User: The target is a DUF1439 domain-containing protein from Pasteurellaceae.

Target sequence: MKFLRQCTTLLVASTAILSAKANLLSISEAEINEYLSTKLSEKVPLQDKVGVPQLFELDYNLHSLTSQIGRTDEKKVAISGVIDGILKARGKKYDASIQLNMDTTPYYDPEKGALFLKDVRLLNWSATPAKYQSELQMFLPMLADGLASFLNATPVYTLDETQMKEAMVKKFGKAIIVENGSIKLEASIF

Starting minibinder: DDDDADDAGAGPALFLFPRRFRRFFRRAFREPFGATSAQINALTRRPSAPTLFLVGLFAFLVPPQ

The two are predicted to dock like this:
């Protein structure tokens, strides 16, 4: 169950589309951001502890999630967030706060009924305290490339055909379209 | 032909990452924490690339010994 829960930590946009119930075929940037700030914590752990016994423990808190939907000519989804981390290792505590800004192109595969995040890019980042900024310069782009490769191959959401609305989406849905300020599902009915 | 036996017991999610990331990940735990290959592989057996990313993101905070 932990791997399934952790995979859904990155499913913000798809969960917001299906859970917001504002419109079956469309969701606005404002609705996505409302979901990020008020409802996402009910679905995925924004704060948790991970580690290896006797070696280390990382206590993380992901917060300040916001999105910009289709605001560029590429019509990508940009997501910003802050990760606070407390790393306990060798009897010492190390604190850092890392702000990340990334974008992606959501892709719906109608045959699999699955949502992917394609072409994930790290746009910028910063670390607090500033002494960690130069250390991150060496590693964070490689970590982001690793995450992008994973997300390109692994769906962030797969439709549950036992739910009537999701079964209809799989049957008739063709593509996700990112517009300026909204995301919609193109369906074959129309 | 088959892969190296040193990847035996590593979790499947780790192999979705590029080879440079896998090498960095192993080094990031070997030097600062003194982790054995078995301990590193056990960490990767959870099929959770987000967890591996989070751990990698903060592992560099520990100074080398």
């Amino acid at each position: 169950m932990k791997f399934l829960r952790q995979c859904t930590t990155l499913l913000v946009a798809s969960t917001a589309i299906l859970s917001a119930k504002a419109n079956l075929l469309s969701i606005s940037e404002a609705e996505i951001n409302e979901y990020l700030s008020t409802k996402l914590s009910e679905k995925v752990p924004l704060q948790d502890k991970v580690g290896v016994p006797q070696l280390f423990e990382l206590d993380y808190n992901l917060h300040s999630l916001t999105s910009q939907i289709g605001r560029t000519d590429e019509k990508k989804v940009a997501i910003s967030g802050v990760i606070d981390g407390i790393l306990k290792a060798r009897g010492k505590k190390y604190d850092a706060s890392i702000q990340l800004n990334m974008d992606t192109t959501p892709y719906y595969d109608p045959e699999k009924g699955a949502l992917f995040l394609k072409d994930v890019r790290l746009l910028n980042w910063s670390a607090t305290p500033a002494k960690y900024q130069s250390e991150l310069q060496m590693f964070l782009p490689m970590l982001a490339d690793g995450l992008a490769s994973f997300l390109n191959a692994t769906p962030v959401y797969t439709l549950d055909e036992t739910q009537m609305k999701e079964a209809m989406v799989k049957k008739f849905g063709k593509a996700i379209i990112v517009e300026n300020g909204s995301i919609k599902l193109e369906a074959s009915i129309f | 032909d088959d892969d190296d036996a040193d990847d035996a017991g590593a979790g499947p999610a780790l192999f979705l990452f590029p080879r440079r990331f896998r090498r960095f990940f192993r080094r990031a735990f070997r030097e600062p924490f003194g982790a054995t290959s078995a301990q590193i592989n056990a960490l990767t057996r959870r099929p959770s690339a987000p967890t591996l990313f989070l751990v990698g993101l903060f592992a560099f905070l520990v100074p080398p010994q």

Reply: All structures and binding effects here come from computation, not measurement.

User: What happens with binder edits Ser48 to Trp and Val62 to Phe?

Reply: This candidate is predicted to bind worse than the start, so both edits are dropped. Each puts a large aromatic group in a loop, but neither design can be placed reliably on the target, so contacts offer no explanation.

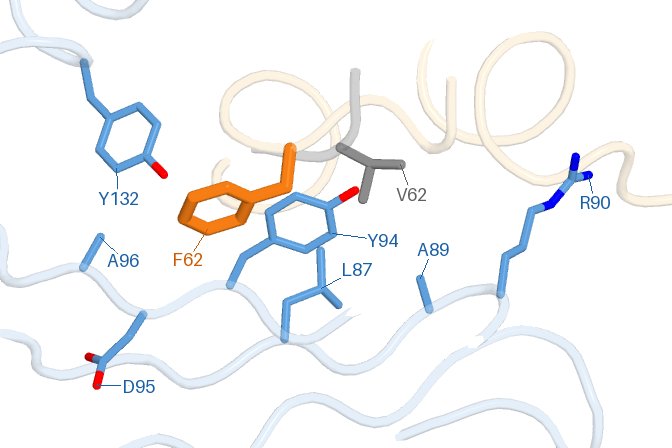
Val62 to Phe near target Leu87, Arg90 and Tyr94, with the old side chain gray, the new one orange and target residues blue. Throughout, dashed lines are the polar contacts of just the one model drawn; the text counts only contacts that most of the models share.

User: What about Phe33 to Ile with Ala35 to Phe?

Reply: Predicted affinity is about the same, and the start stays. The binder loses a ring in helix 3 and gains one in the following loop, with its placement still uncertain.

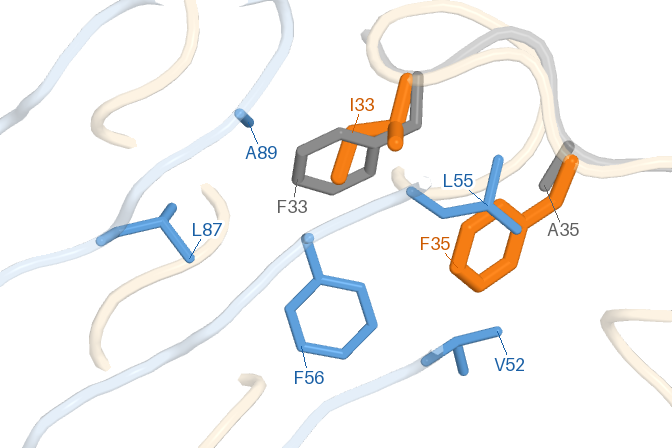
Phe33 to Ile and Ala35 to Phe, with target Val52, Phe56 and Leu87.

User: And Gln39 to Lys with Phe58 to Tyr?

Reply: The pair is expected to hurt and is not kept. It adds a positive charge to helix 4 and a hydroxyl to helix 5, but yields no dependable model of the complex to interpret.

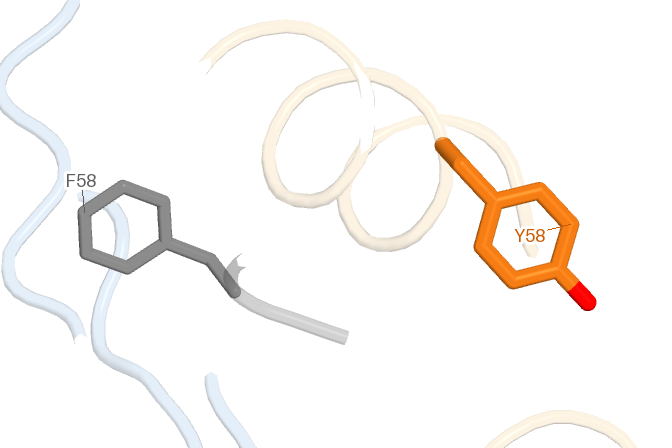
Phe58 to Tyr, with the old binder laid onto the new pose.

User: What does Phe58 to Tyr do alone?

Reply: Predicted binding is essentially unchanged, so the start remains. Tyr58 is modelled against target Leu58, Ile83 and Ile98, hydrogen bonding to the target backbone at Ile83, Gly85 and Ala96. Its neutrality suggests that Lys39 was the previous candidate's liability.

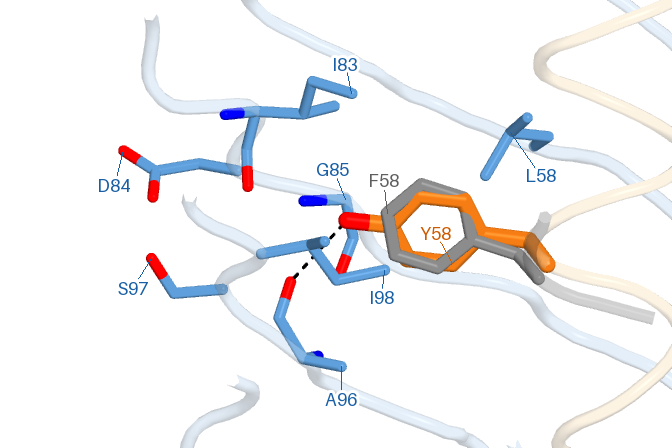
Phe58 to Tyr among target Leu58, Ile83, Gly85, Ala96 and Ile98.

User: How does Pro47 to His fare?

Reply: Predicted affinity rises sharply, making this the best design so far. His47, in a binder loop, rests against target Val50. Replacing the rigid proline may also free the loop to position the neighboring helices, though the start's uncertain placement prevents a direct comparison.

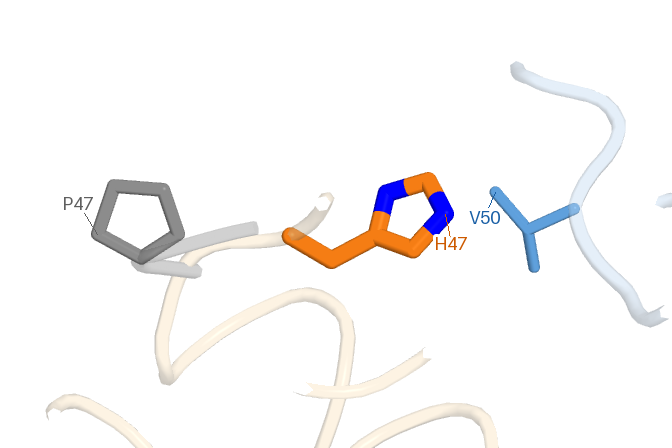
Pro47 to His beside target Val50, with the old binder laid onto the new pose.

User: From there, what about Leu43 to Phe and Phe60 to Leu?

Reply: Together they are predicted to strengthen binding, and both are carried forward. In helix 4, Leu43 touches target Gly51 and Val52; the broader Phe also reaches Val50 and Phe56. In helix 5, Leu60 keeps the old ring's contacts with target Leu136 and Phe139, gives up Ile98, Tyr132 and Glu135, and adds Leu143. A better hydrophobic fit is plausible, but neither edit can take the credit alone.

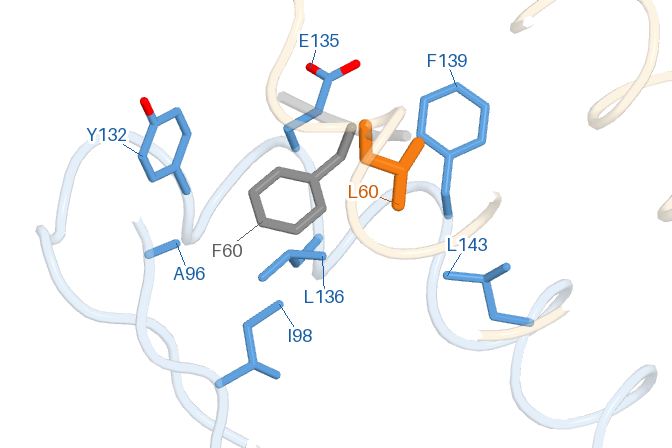
Phe60 to Leu near target Tyr132, Leu136, Phe139 and Leu143.

User: What does Thr51 to Ala do?

Reply: It is expected to make little difference, so Thr51 stays. This helix 5 position loses its contact with target Val50, while binder Phe53 and Leu57 pick up target Trp125, perhaps compensating.

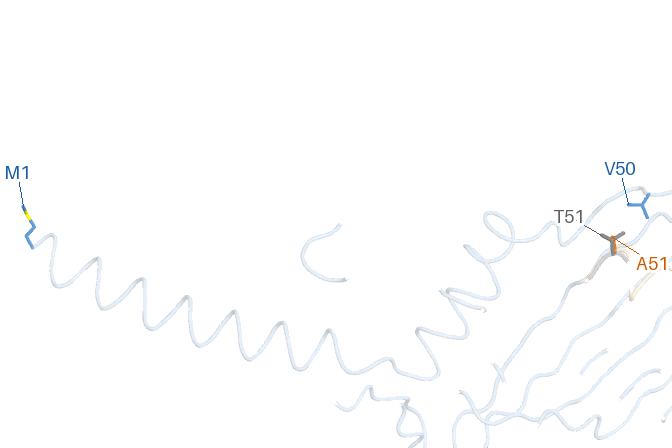
Thr51 to Ala with target Met1 and Val50.

User: And Gln39 to Tyr with Leu54 to Val?

Reply: Predicted affinity falls steeply, and both edits are discarded. Tyr39 leans on target Val52, which Gln only grazes, and Val54 meets target Tyr60 and Ile83 as Leu does. However, the whole binder shifts, and its Phe17 loses target Gly146 and Phe150. The bulkier Tyr or the shorter Val could be responsible.

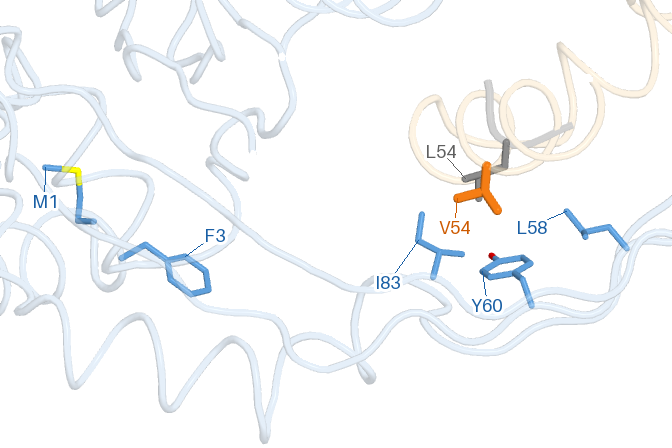
Leu54 to Val near target Leu58, Tyr60 and Ile83.

User: How about Leu61 to Trp?

Reply: This edit is predicted to weaken binding, so Leu61 stays in helix 5. Leu contacts target Tyr94, Ala96 and Tyr132; Trp leaves Tyr94 and extends to Ala127, Pro129 and Leu136. Meanwhile, binder Phe17 and Pro18 lose contacts along the target helix around Gly146 to Phe150. The large ring may gain local surface at the expense of the overall fit.

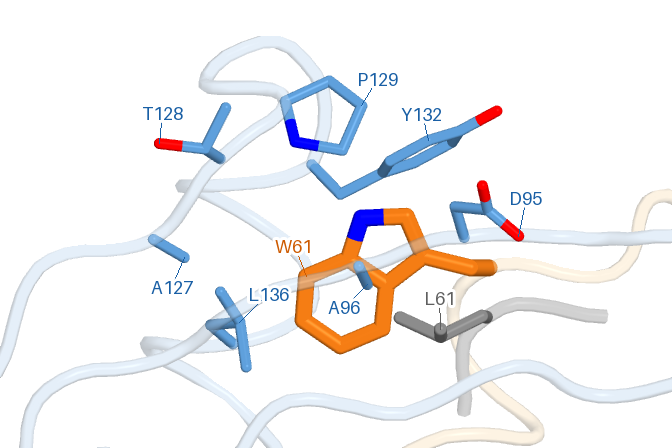
Leu61 to Trp among target Ala96, Ala127, Pro129, Tyr132 and Leu136.

User: What comes of Pro32 to Arg with Leu54 to Ile?

Reply: This candidate is predicted to bind far better and becomes the best design so far. In helix 3, Pro32 only brushes target Arg90, whereas Arg32 hydrogen bonds to it through its own backbone and forms a salt bridge with target Glu135. Ile54 retains target Tyr60 and Ile83, and binder Pro50 gains target Val44. The new polar contacts are an appealing explanation, but the edits' effects cannot be separated.

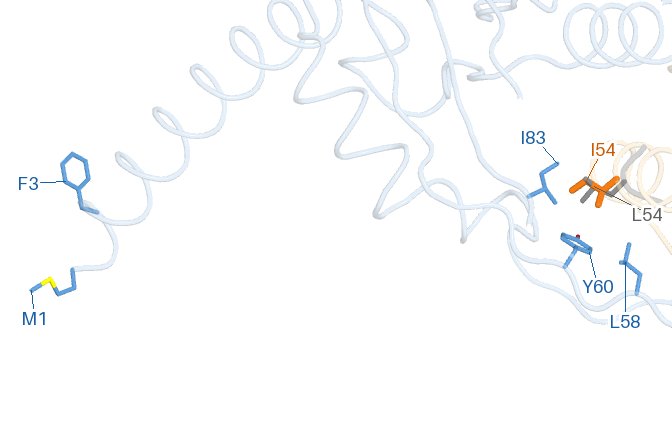
Leu54 to Ile beside target Leu58, Tyr60 and Ile83.

User: What about Leu16 to Gly and Phe33 to Leu?

Reply: Predicted affinity barely moves, and neither is adopted. In helix 2, Gly16 loses Leu's backbone hydrogen bonds to target Ser149 and Phe150, and most of its contact with the latter. Leu33 keeps target Phe56 but loses Leu87 and Ala89. The contacts do not explain why these losses cost so little.

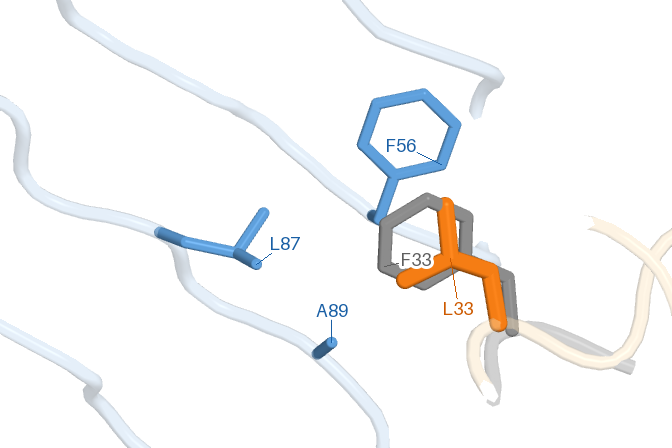
Phe33 to Leu with target Phe56, Leu87 and Ala89.

User: And Leu16 to Phe with Phe58 to Tyr?

Reply: The pair is expected neither to help nor to hurt, and is set aside. Phe16 preserves the backbone hydrogen bonds and adds target Ala153. Tyr58 occupies much the same site as Phe and again bonds to the target backbone, which may merely repay the cost of taking its hydroxyl out of water.

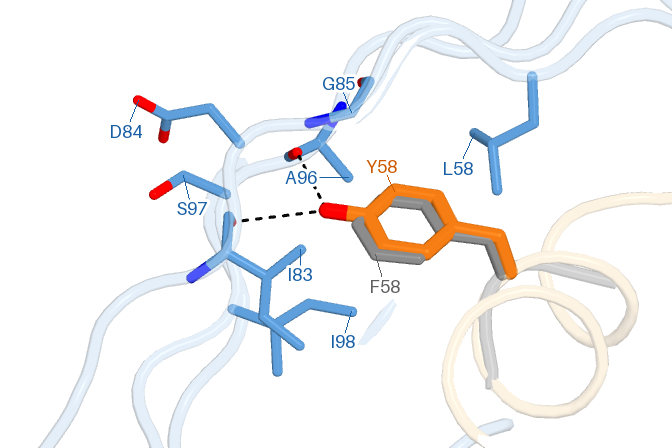
Phe58 to Tyr near target Ile83, Gly85, Ala96 and Ile98.

User: What if Phe58 to Tyr comes with Leu61 to Val?

Reply: Predicted binding holds level, leaving the best design so far in place. Tyr58 makes the same hydrogen bonds, while the shorter Val61 loses target Ala96 but retains Tyr94 and Tyr132, which may be enough.

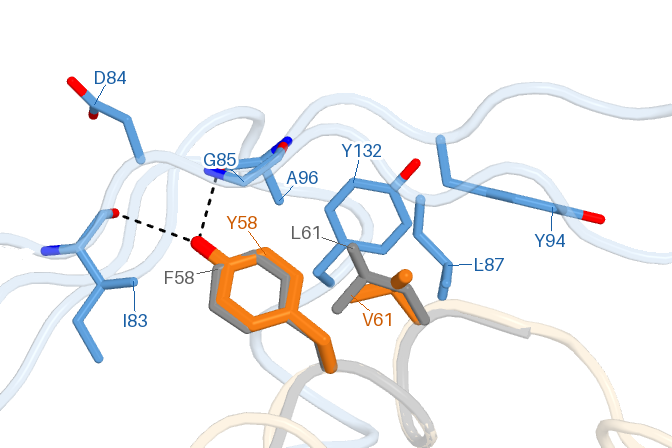
Phe58 to Tyr and Leu61 to Val, with target Ile83, Tyr94, Ala96 and Tyr132.

User: How do Phe17 to Val and Phe33 to Leu fare?

Reply: They are expected to hurt and are dropped. Binder loop residue Phe17 spans target Gly146 and Phe150, but Val reaches only Gly146, and binder Leu16 loses its hydrogen bond to target Ser149. Leu33 again keeps only target Phe56. Since Leu33 is tolerated alongside Gly16, Val17 is the likelier cause.

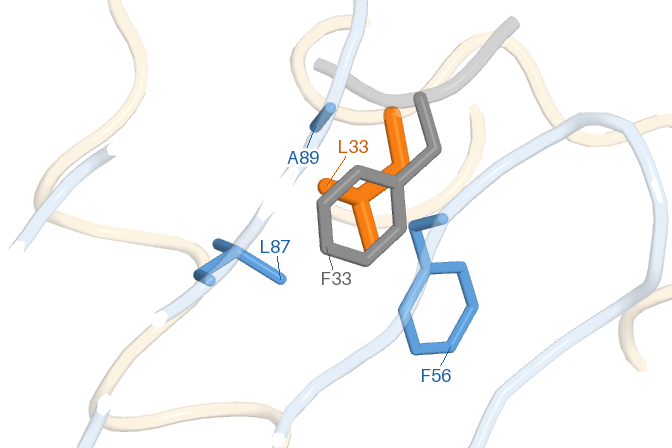
Phe33 to Leu beside target Phe56, Leu87 and Ala89.

User: And Phe17 to His with Ile54 to Lys?

Reply: Predicted affinity falls, so neither is kept. His17 still touches target Phe150 and hydrogen bonds to the backbone of Gly146, but binder Leu16 and Pro18 lose contacts nearby. Lys54 keeps target Tyr60 and loses Ile83. Both edits bring polar groups to nonpolar surfaces, so either could be costly.

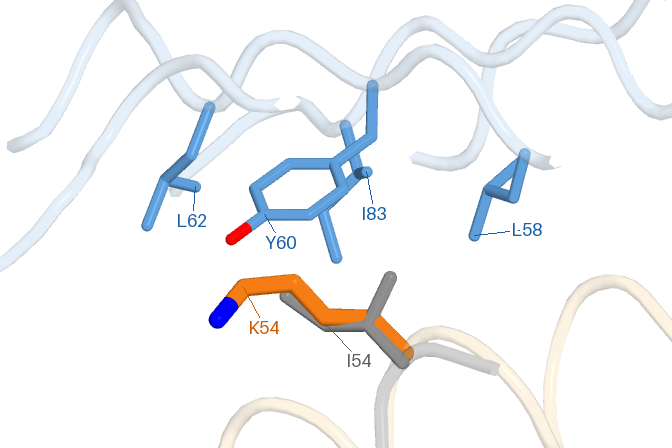
Ile54 to Lys near target Leu58, Tyr60, Leu62 and Ile83.

User: Which design is best overall, and what does this target want?

Reply: The best carries Pro32 to Arg, Leu43 to Phe, Pro47 to His, Leu54 to Ile and Phe60 to Leu, and is predicted to bind far better than the start, with a confidently modelled interface.

Final sequence: DDDDADDAGAGPALFLFPRRFRRFFRRAFRERFGATSAQINAFTRRHSAPTLFIVGLFALLVPPQ

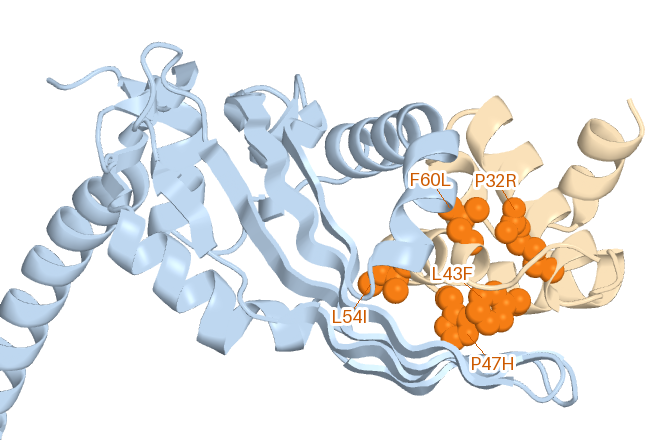
The final complex, with the target pale blue, the binder pale orange and side chains that differ from the start as orange spheres.

The predictions favor a broad hydrophobic face centered on binder helix 5. Ile54 and Phe58 cover the target's strands around Tyr60, Ile83 and Ile98, while binder Phe53, Leu57 and Leu60 meet its helical surface from Leu136 to Phe150. Binder position 58 accepts Phe or Tyr, and position 61 suits a modest aliphatic side chain, Leu or Val.

Around that core, they favor His over Pro at binder position 47, beside target Val50, the only large gain traced to a single edit. They also support Phe17 against target Gly146 and Phe150, Phe43 against target Val52 and Phe56, and Arg32 paired with target Glu135, although that evidence comes from combined edits. Binder positions 16, 33 and 51 appear more forgiving.

The predictions argue against Trp at binder position 61 and probably against Lys39 and Val17. Trp48 with Phe62, Tyr39 with Val54, and His17 with Lys54 are disfavored as pairs. Added bulk or hydrogen bonds need not raise predicted affinity, so each edit is best judged by how the whole interface fits.